# Nanobody substitutions against a DUF4031 domain-containing protein

Target, a DUF4031 domain-containing protein from Actinomycetota: MSVYVDQLIDYGETARKRRLPDTRWCHLTADTRQELHRFAARIGLRRTWFQDPVVSGKPWPAKPGSPHARMWHYDLTPGKRAAAIRAGAIEITNTEMSAVMNKEGR

Starting nanobody, numbered sequentially along the chain: QVQLVETGGGSVQAGDSLTLSCAASERLSDFPFLGWYRQVPGKEREPVAALKTANGKTNYADSVEGRFTISRDNAKNTMYLRMSSLKPEDTAVYYCAAVRYDDDDDPKWYWGQGTQVTVSS

Modelled complex:
Amino acid sequence: MSVYVDQLIDYGETARKRRLPDTRWCHLTADTRQELHRFAARIGLRRTWFQDPVVSGKPWPAKPGSPHARMWHYDLTPGKRAAAIRAGAIEITNTEMSAVMNKEGR
Amino acid sequence: QVQLVETGGGSVQAGDSLTLSCAASERLSDFPFLGWYRQVPGKEREPVAALKTANGKTNYADSVEGRFTISRDNAKNTMYLRMSSLKPEDTAVYYCAAVRYDDDDDPKWYWGQGTQVTVSS
Repeated sequence: MSVYVDQLIDYGETARKRRLPDTRWCHLTADTRQELHRFAARIGLRRTWFQDPVVSGKPWPAKPGSPHARMWHYDLTPGKRAAAIRAGAIEITNTEMSAVMNKEGR
Repeated sequence: QVQLVETGGGSVQAGDSLTLSCAASERLSDFPFLGWYRQVPGKEREPVAALKTANGKTNYADSVEGRFTISRDNAKNTMYLRMSSLKPEDTAVYYCAAVRYDDDDDPKWYWGQGTQVTVSS
């Protein structure tokens, strides 16, 4: 059972142009929802931070079986990303994360 | 086994009010998402109203905002769609929907069988 983190996305230049706060985030996902939630709890994430398109998608939930519906994850700050790596998450590229999230049957 | 049963559909005239009911076989508070959808023949099922049970927040399609109200009665395990100022374009089969996680933390969608609403001018 594997847990994955991707690369941080830096909004710094876009944020500076628009006078928005600097933010950097990555994604945390796993092979199964159960393993993801167990892992997230070990690194101090709250279950309510879970992003599940078929339940909490806005303005309406994603259609079950759609590509968007497979993209369930947690968003990580840089500090939580470091904690995830220390706890055993596998570092992957953003392209590899897209492949993980698009896997059929997810 | 979760079951949802719609009632309250029928034929009415433009400007009338109608309330749809959806009785659930289990507690509505167990479902993070409750909603009403509708479908006109030949078109895809579309969302009409939503209720998030954790905070009570609602959302409505633009075409029904201010005319329709989703609500629930937890003691009766029943959700409602109160429809006022009905228009011919509201004619459709209406479905209630609910979503919860199963024992494997997978989201499961449940649908009613649908109830016809017909609005004549």

All structures and binding effects described here were predicted by computation, and none is an experimental measurement.

## A50H

The calculation disfavored A50H. In the starting design, A50 in the binder's CDR2 lay against target W60, whereas the histidine variant could not be placed reliably on the target. A polar ring may have been a poor fit beside the tryptophan, and alanine was kept.

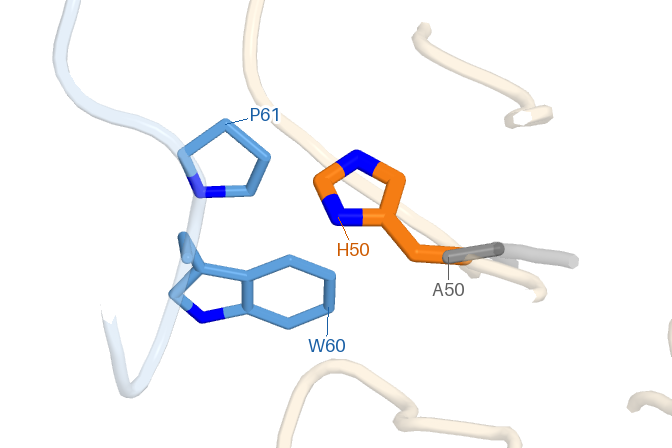
A50H near target W60 and P61, with the old side chain in gray, the new one in orange and target residues in blue. The close-ups each come from a single predicted structure, whose polar contacts are dashed; the text goes by what most predictions agree on, which may be fewer bonds.

## K52R/V99L

With K52R/V99L, the modelled interaction became stronger. In CDR2, lysine had only grazed target S56; arginine packed against it and hydrogen-bonded to the backbone of target V55 and G57. In CDR3, valine had scarcely reached target V54 and V55, while the longer leucine rested on V55 and P61.

Binder P107 also gained target V55, although binder N59 and D105 lost contacts. Either substitution could have contributed, and both were carried forward.

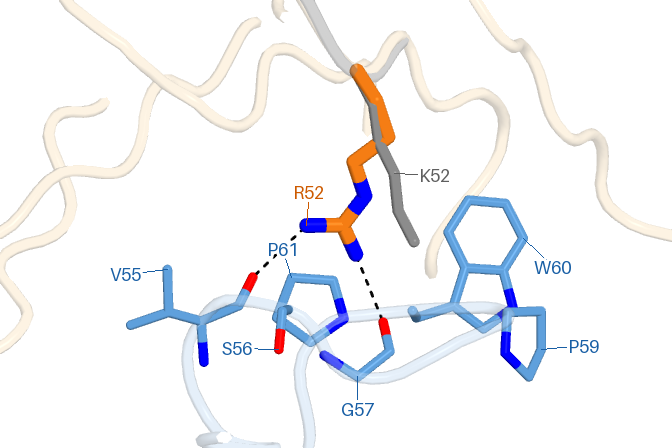
K52R beside target V55, S56 and G57.

## D104T/W109F

The CDR3 pair D104T/W109F was favored by the calculation and became the best design so far. Position 104 made no persistent target contact with either side chain. At 109, tryptophan had touched target P61, whereas phenylalanine covered P61 and P64, consistent with the good fit of aromatic faces against proline rings.

Binder L99 also reached target V54, and target R33 gained a salt bridge with binder D106 and packing with P107. This variant did not separate the two substitutions.

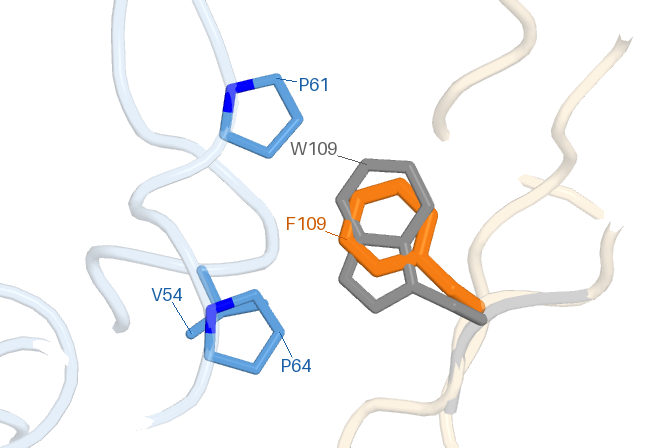
W109F with target V54, P61 and P64.

## Y101M/F109M

Y101M/F109M was strongly disfavored relative to the best design so far. Binder Y101, in CDR3, had hydrogen-bonded to target D52 and packed on D52 and V55, while F109 had covered the target prolines. With two methionines, no dependable binding mode emerged. Losing the hydroxyl or either flat ring could have been responsible.

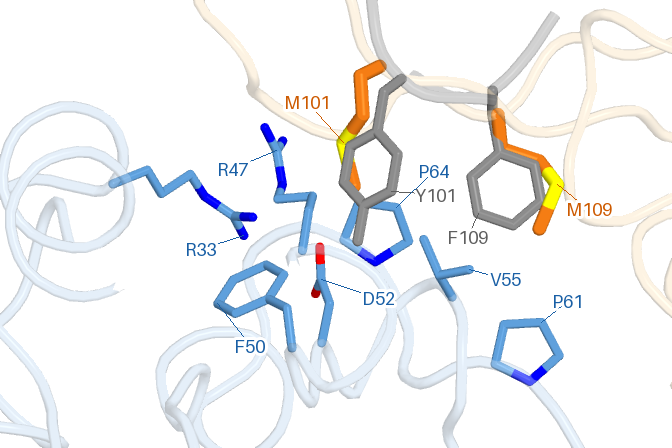
Y101M/F109M among target D52, V55, P61 and P64.

## F109V

F109V alone made the modelled interaction much weaker, leaving no credible placement of the binder. Valine is hydrophobic, but it was probably too short to span target P61 and P64 as phenylalanine had. F109 was retained.

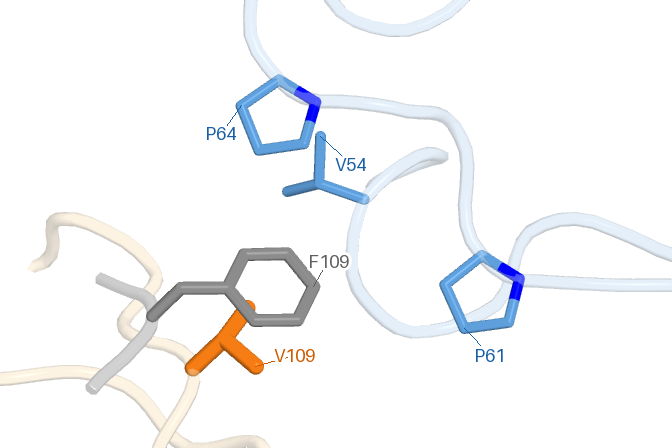
F109V next to target V54, P61 and P64.

## N59Y/D106Y

The calculation was essentially indifferent to N59Y/D106Y, which was not adopted. In CDR2, N59 had only brushed target P59 and W60, and tyrosine packed on K58 and P59. In CDR3, Y106 replaced the salt bridge to target R33 with packing on the same residue. The effects may have been small or may have cancelled.

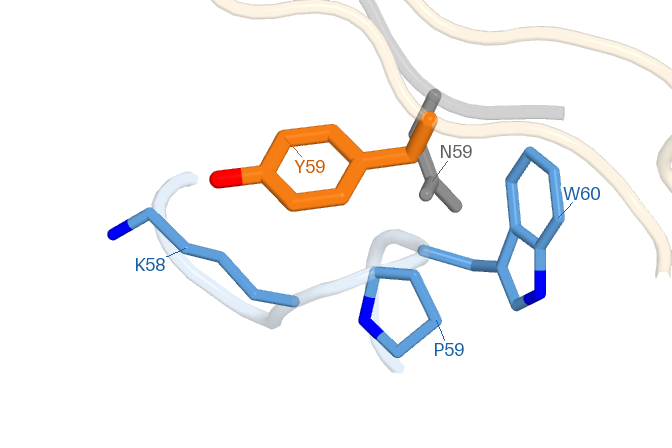
N59Y alongside target K58, P59 and W60.

## F33L/F109W

F33L/F109W weakened the modelled interaction and was set aside. Leucine preserved the contact of CDR1 position 33 with target P61, but W109 touched only target P64. Binder L99 lost target P61, Y101 lost target V55, and the D106 salt bridge disappeared. A new hydrogen bond from the binder's D103 backbone to target Q34 apparently did not compensate for the poorer hydrophobic packing.

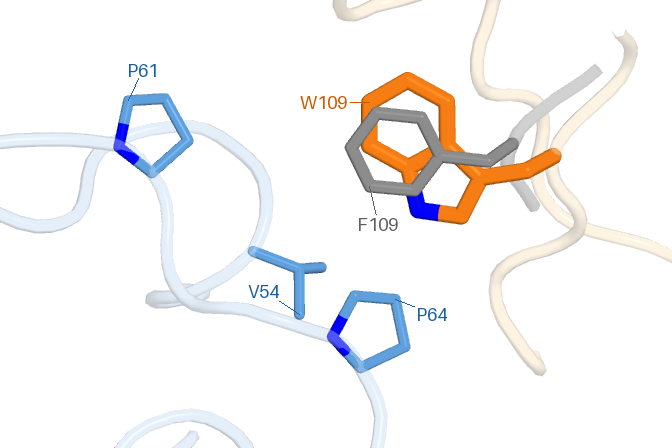
F109W near target V54, P61 and P64.

## P32N/A50L

Predicted binding was about the same with P32N/A50L, so the best design so far stood. In CDR1, asparagine packed on target V55, which proline had only skimmed. L50 reached target P61 as well as W60, and binder N59 regained W60.

However, binder L99 lost target V54 and P61, and F109 also lost P61. The packing seemed to have been redistributed without net benefit.

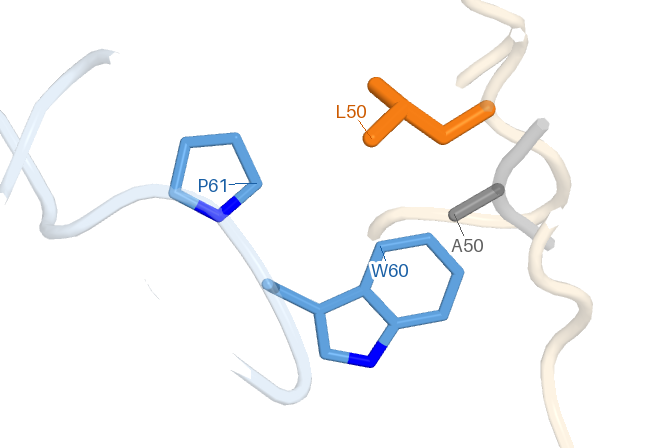
A50L against target W60 and P61.

## D106L

The single substitution D106L was favored by the calculation and carried forward. The CDR3 aspartate had formed a salt bridge with target R33, in a helix, and leucine packed against that arginine instead. Exposed salt bridges often contribute little because both charges must shed water, so a nonpolar contact with the long arginine side chain may have been worth more.

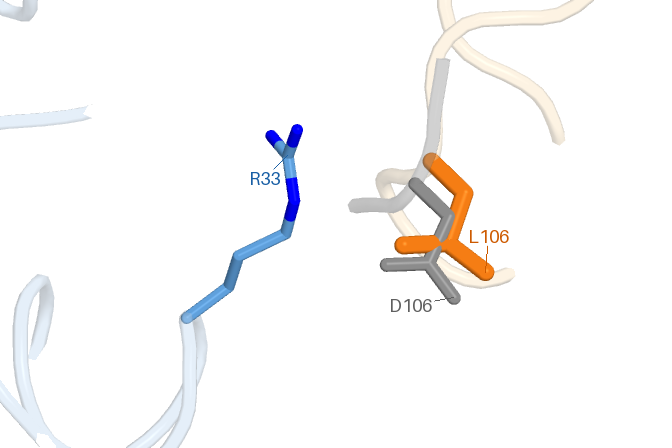
D106L beside target R33.

## N59D/P107L

For N59D/P107L, the modelled interaction was far weaker than for the best design so far, and no reliable complex was obtained. Binder N59 had been marginal, but P107 in CDR3 had nestled against target R33, V54 and V55. Leucine may have crowded this site or loosened the loop, although the new charge at 59 could also have mattered.

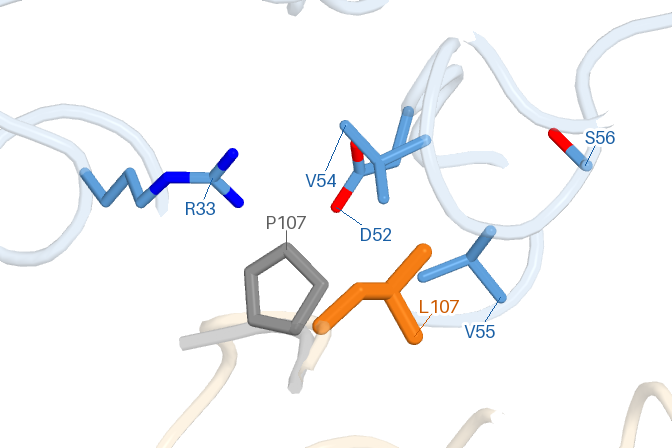
P107L with target R33, V54 and V55.

## F33Y/N59W

The calculation heavily disfavored F33Y/N59W. Binder Y33 still packed on target P61, and W59 rested on target K58 and P59, much as tyrosine had earlier. These contacts did not explain the decline, and neither substitution was kept.

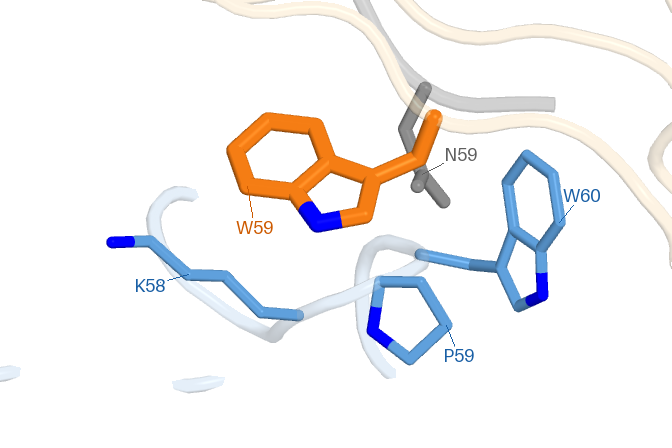
N59W near target K58, P59 and W60.

## R52W

R52W gave a weaker modelled interaction. Tryptophan retained a hydrogen bond to the backbone of target V55, but lost the bond to G57 and the packing on S56. Binder P107 also lost target V55. Arginine, which was retained, probably suited this helix end because its flexible chain carries several donors able to reach backbone carbonyls.

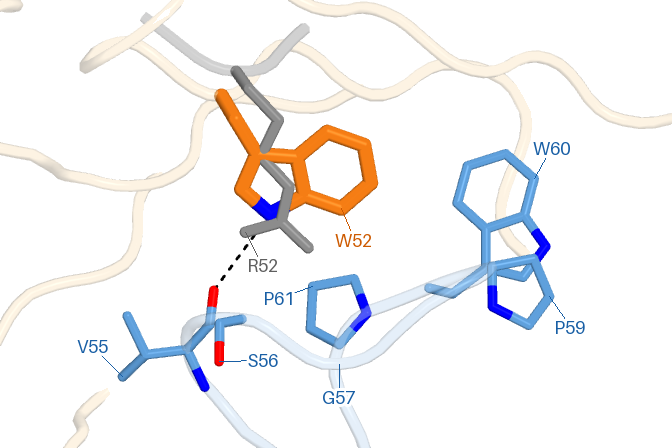
R52W at target V55, S56 and G57.

## D105W/P107A

D105W/P107A was disfavored by a wide margin. In the best design so far, CDR3 residue D105 formed a salt bridge with target R47, which tryptophan replaced with packing. A107 kept target V54 but no longer touched R33 or V55, and binder Y101 lost its hydrogen bond to target D52. The penalty could have come from the missing charge, the missing proline or both.

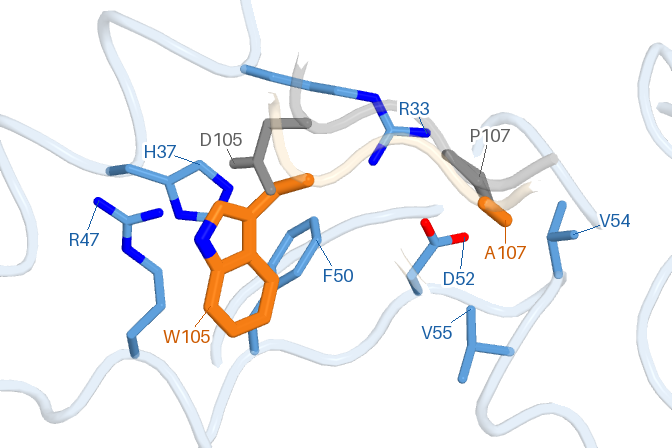
D105W/P107A among target R33, R47, D52, V54 and V55.

## Y101W/F109Y

The modelled interaction weakened sharply with Y101W/F109Y. Binder W101 kept the hydrogen bond to target D52 and the packing on D52 and V55, and added R47. Y109 hydrogen-bonded to the backbone of target V54 and A62 and kept P64, but left P61.

Meanwhile, binder L99 lost target V54 and P107 lost V55. The added hydrogen bonds apparently could not make up for the disturbed nonpolar packing, and the pair was dropped.

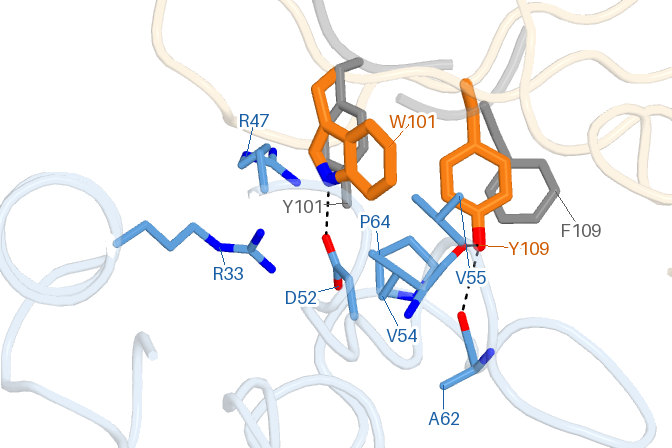
Y101W/F109Y with target R47, D52, V54, V55, A62 and P64.

## A50Y/L99M

A50Y/L99M was strongly disfavored, and its position on the target could not be established. Binder A50 had touched target W60, and L99 had bridged target V54, V55 and P61. As with histidine, a rigid ring at 50 may have been hard to accommodate, but the more flexible methionine at 99 could have shared the blame.

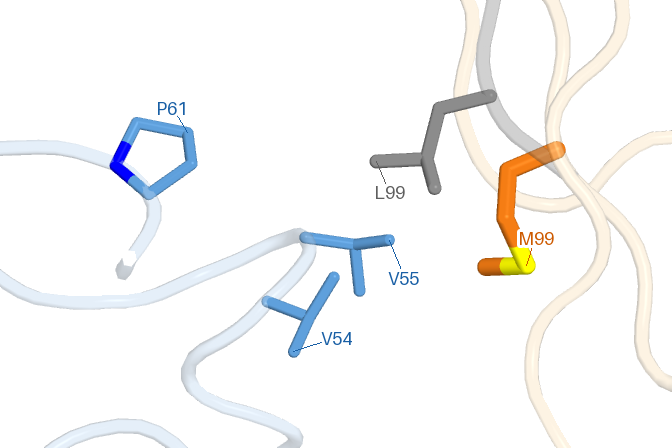
L99M near target V54, V55 and P61.

## R52K/Y101K

With R52K/Y101K, the modelled interaction became much weaker and no convincing complex formed. The pair removed the arginine that bound the target's V55 and G57 backbone and the tyrosine that engaged target D52 and V55. Lysine at 52 had been compatible with a complex in the starting design, casting suspicion on Y101K despite a charge complementary to D52, but that substitution was not isolated.

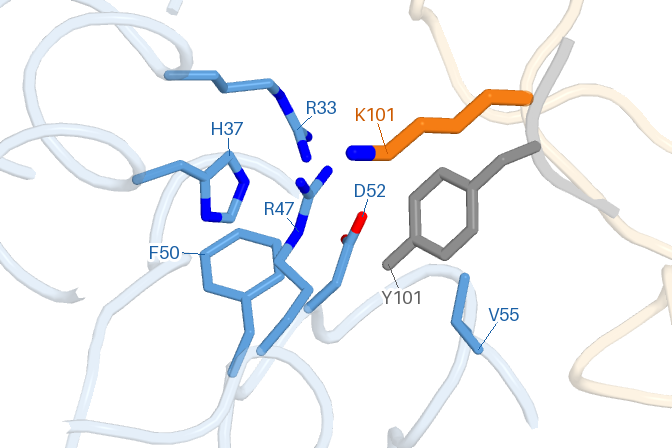
Y101K near target R47, D52 and V55.

## D105E/P107L

The calculation strongly disfavored D105E/P107L, again without a trustworthy binding mode. Glutamate kept the charge that had paired with target R47, though on a longer side chain. Leucine replaced the proline lying on target R33, V54 and V55. Its presence in two such variants pointed to P107L, although it was never tested alone.

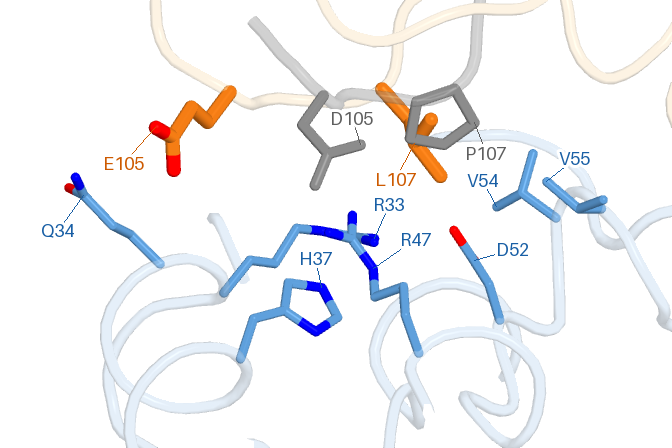
D105E/P107L among target R33, R47, V54 and V55.

## R52I

On its own, R52I greatly weakened the modelled interaction, and the binder had no well-defined placement. Unlike arginine, lysine or tryptophan, isoleucine has no side-chain donor to offer the target backbone around V55 and G57, which plausibly explained the result.

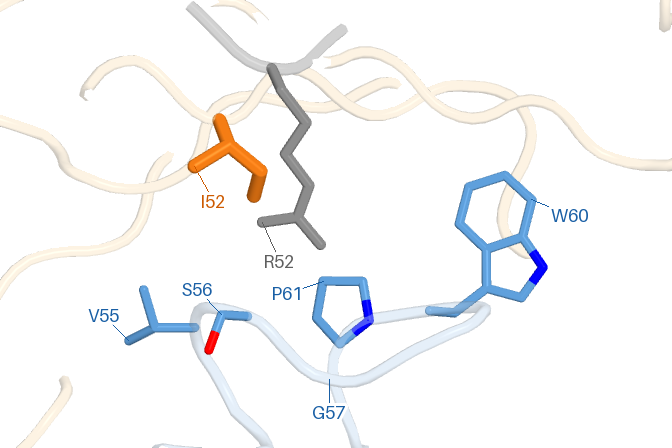
R52I beside target V55, S56 and G57.

## F109W

F109W by itself was disfavored by the calculation. Tryptophan touched target P61 but not P64, and binder L99 lost target V54. The larger ring apparently fitted the proline pair less well and disturbed its neighbor, supporting a contribution from W109F to the earlier gain. Phenylalanine was kept.

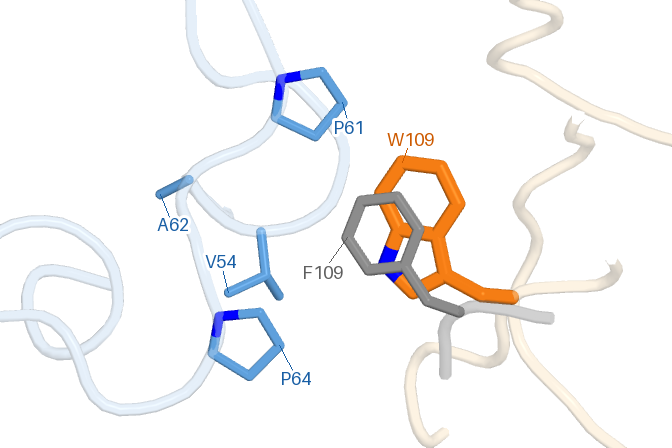
F109W with target V54, P61 and P64.

## The best design and what the target favored

The best design overall carried K52R/V99L/D104T/D106L/W109F. Its modelled interaction was far stronger than that of the starting nanobody, and its interface was predicted with moderate confidence.

Final sequence: QVQLVETGGGSVQAGDSLTLSCAASERLSDFPFLGWYRQVPGKEREPVAALRTANGKTNYADSVEGRFTISRDNAKNTMYLRMSSLKPEDTAVYYCAALRYDDTDLPKFYWGQGTQVTVSS

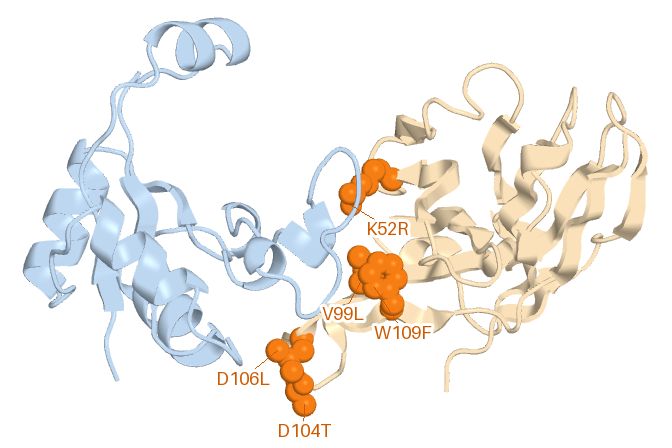
The final complex, with the target in pale blue, the binder in pale orange and side chains that differ from the start as orange spheres.

The predictions favored close nonpolar packing over target V54, V55, P61 and P64. Binder L99 and the compact P107 covered the valines, while phenylalanine at 109 spanned the prolines and fared better than valine or tryptophan. Binder P32 and F33 added contacts with target V55 and P61. Target W60 was met by binder A50 and framework P47, and framework E44 formed a salt bridge with target K63.

Among polar contacts, the calculation favored a long hydrogen-bond donor, arginine, at binder position 52 for the target backbone at V55 and G57. Binder Y101 paired with target D52 and binder D105 with target R47; every variant altering either was disfavored, though always with a second substitution present. Facing target R33, leucine at 106 was preferred to a salt-bridging aspartate.

The predictions argued against rings at 50, isoleucine or tryptophan at 52, and a much smaller or larger side chain at 109. Evidence from paired substitutions also discouraged replacing P107, and variants with aromatic packing from 59 brought no gain. Overall, they favored side chains that preserved the packing on the target's valines and prolines over those that added contacts at its expense.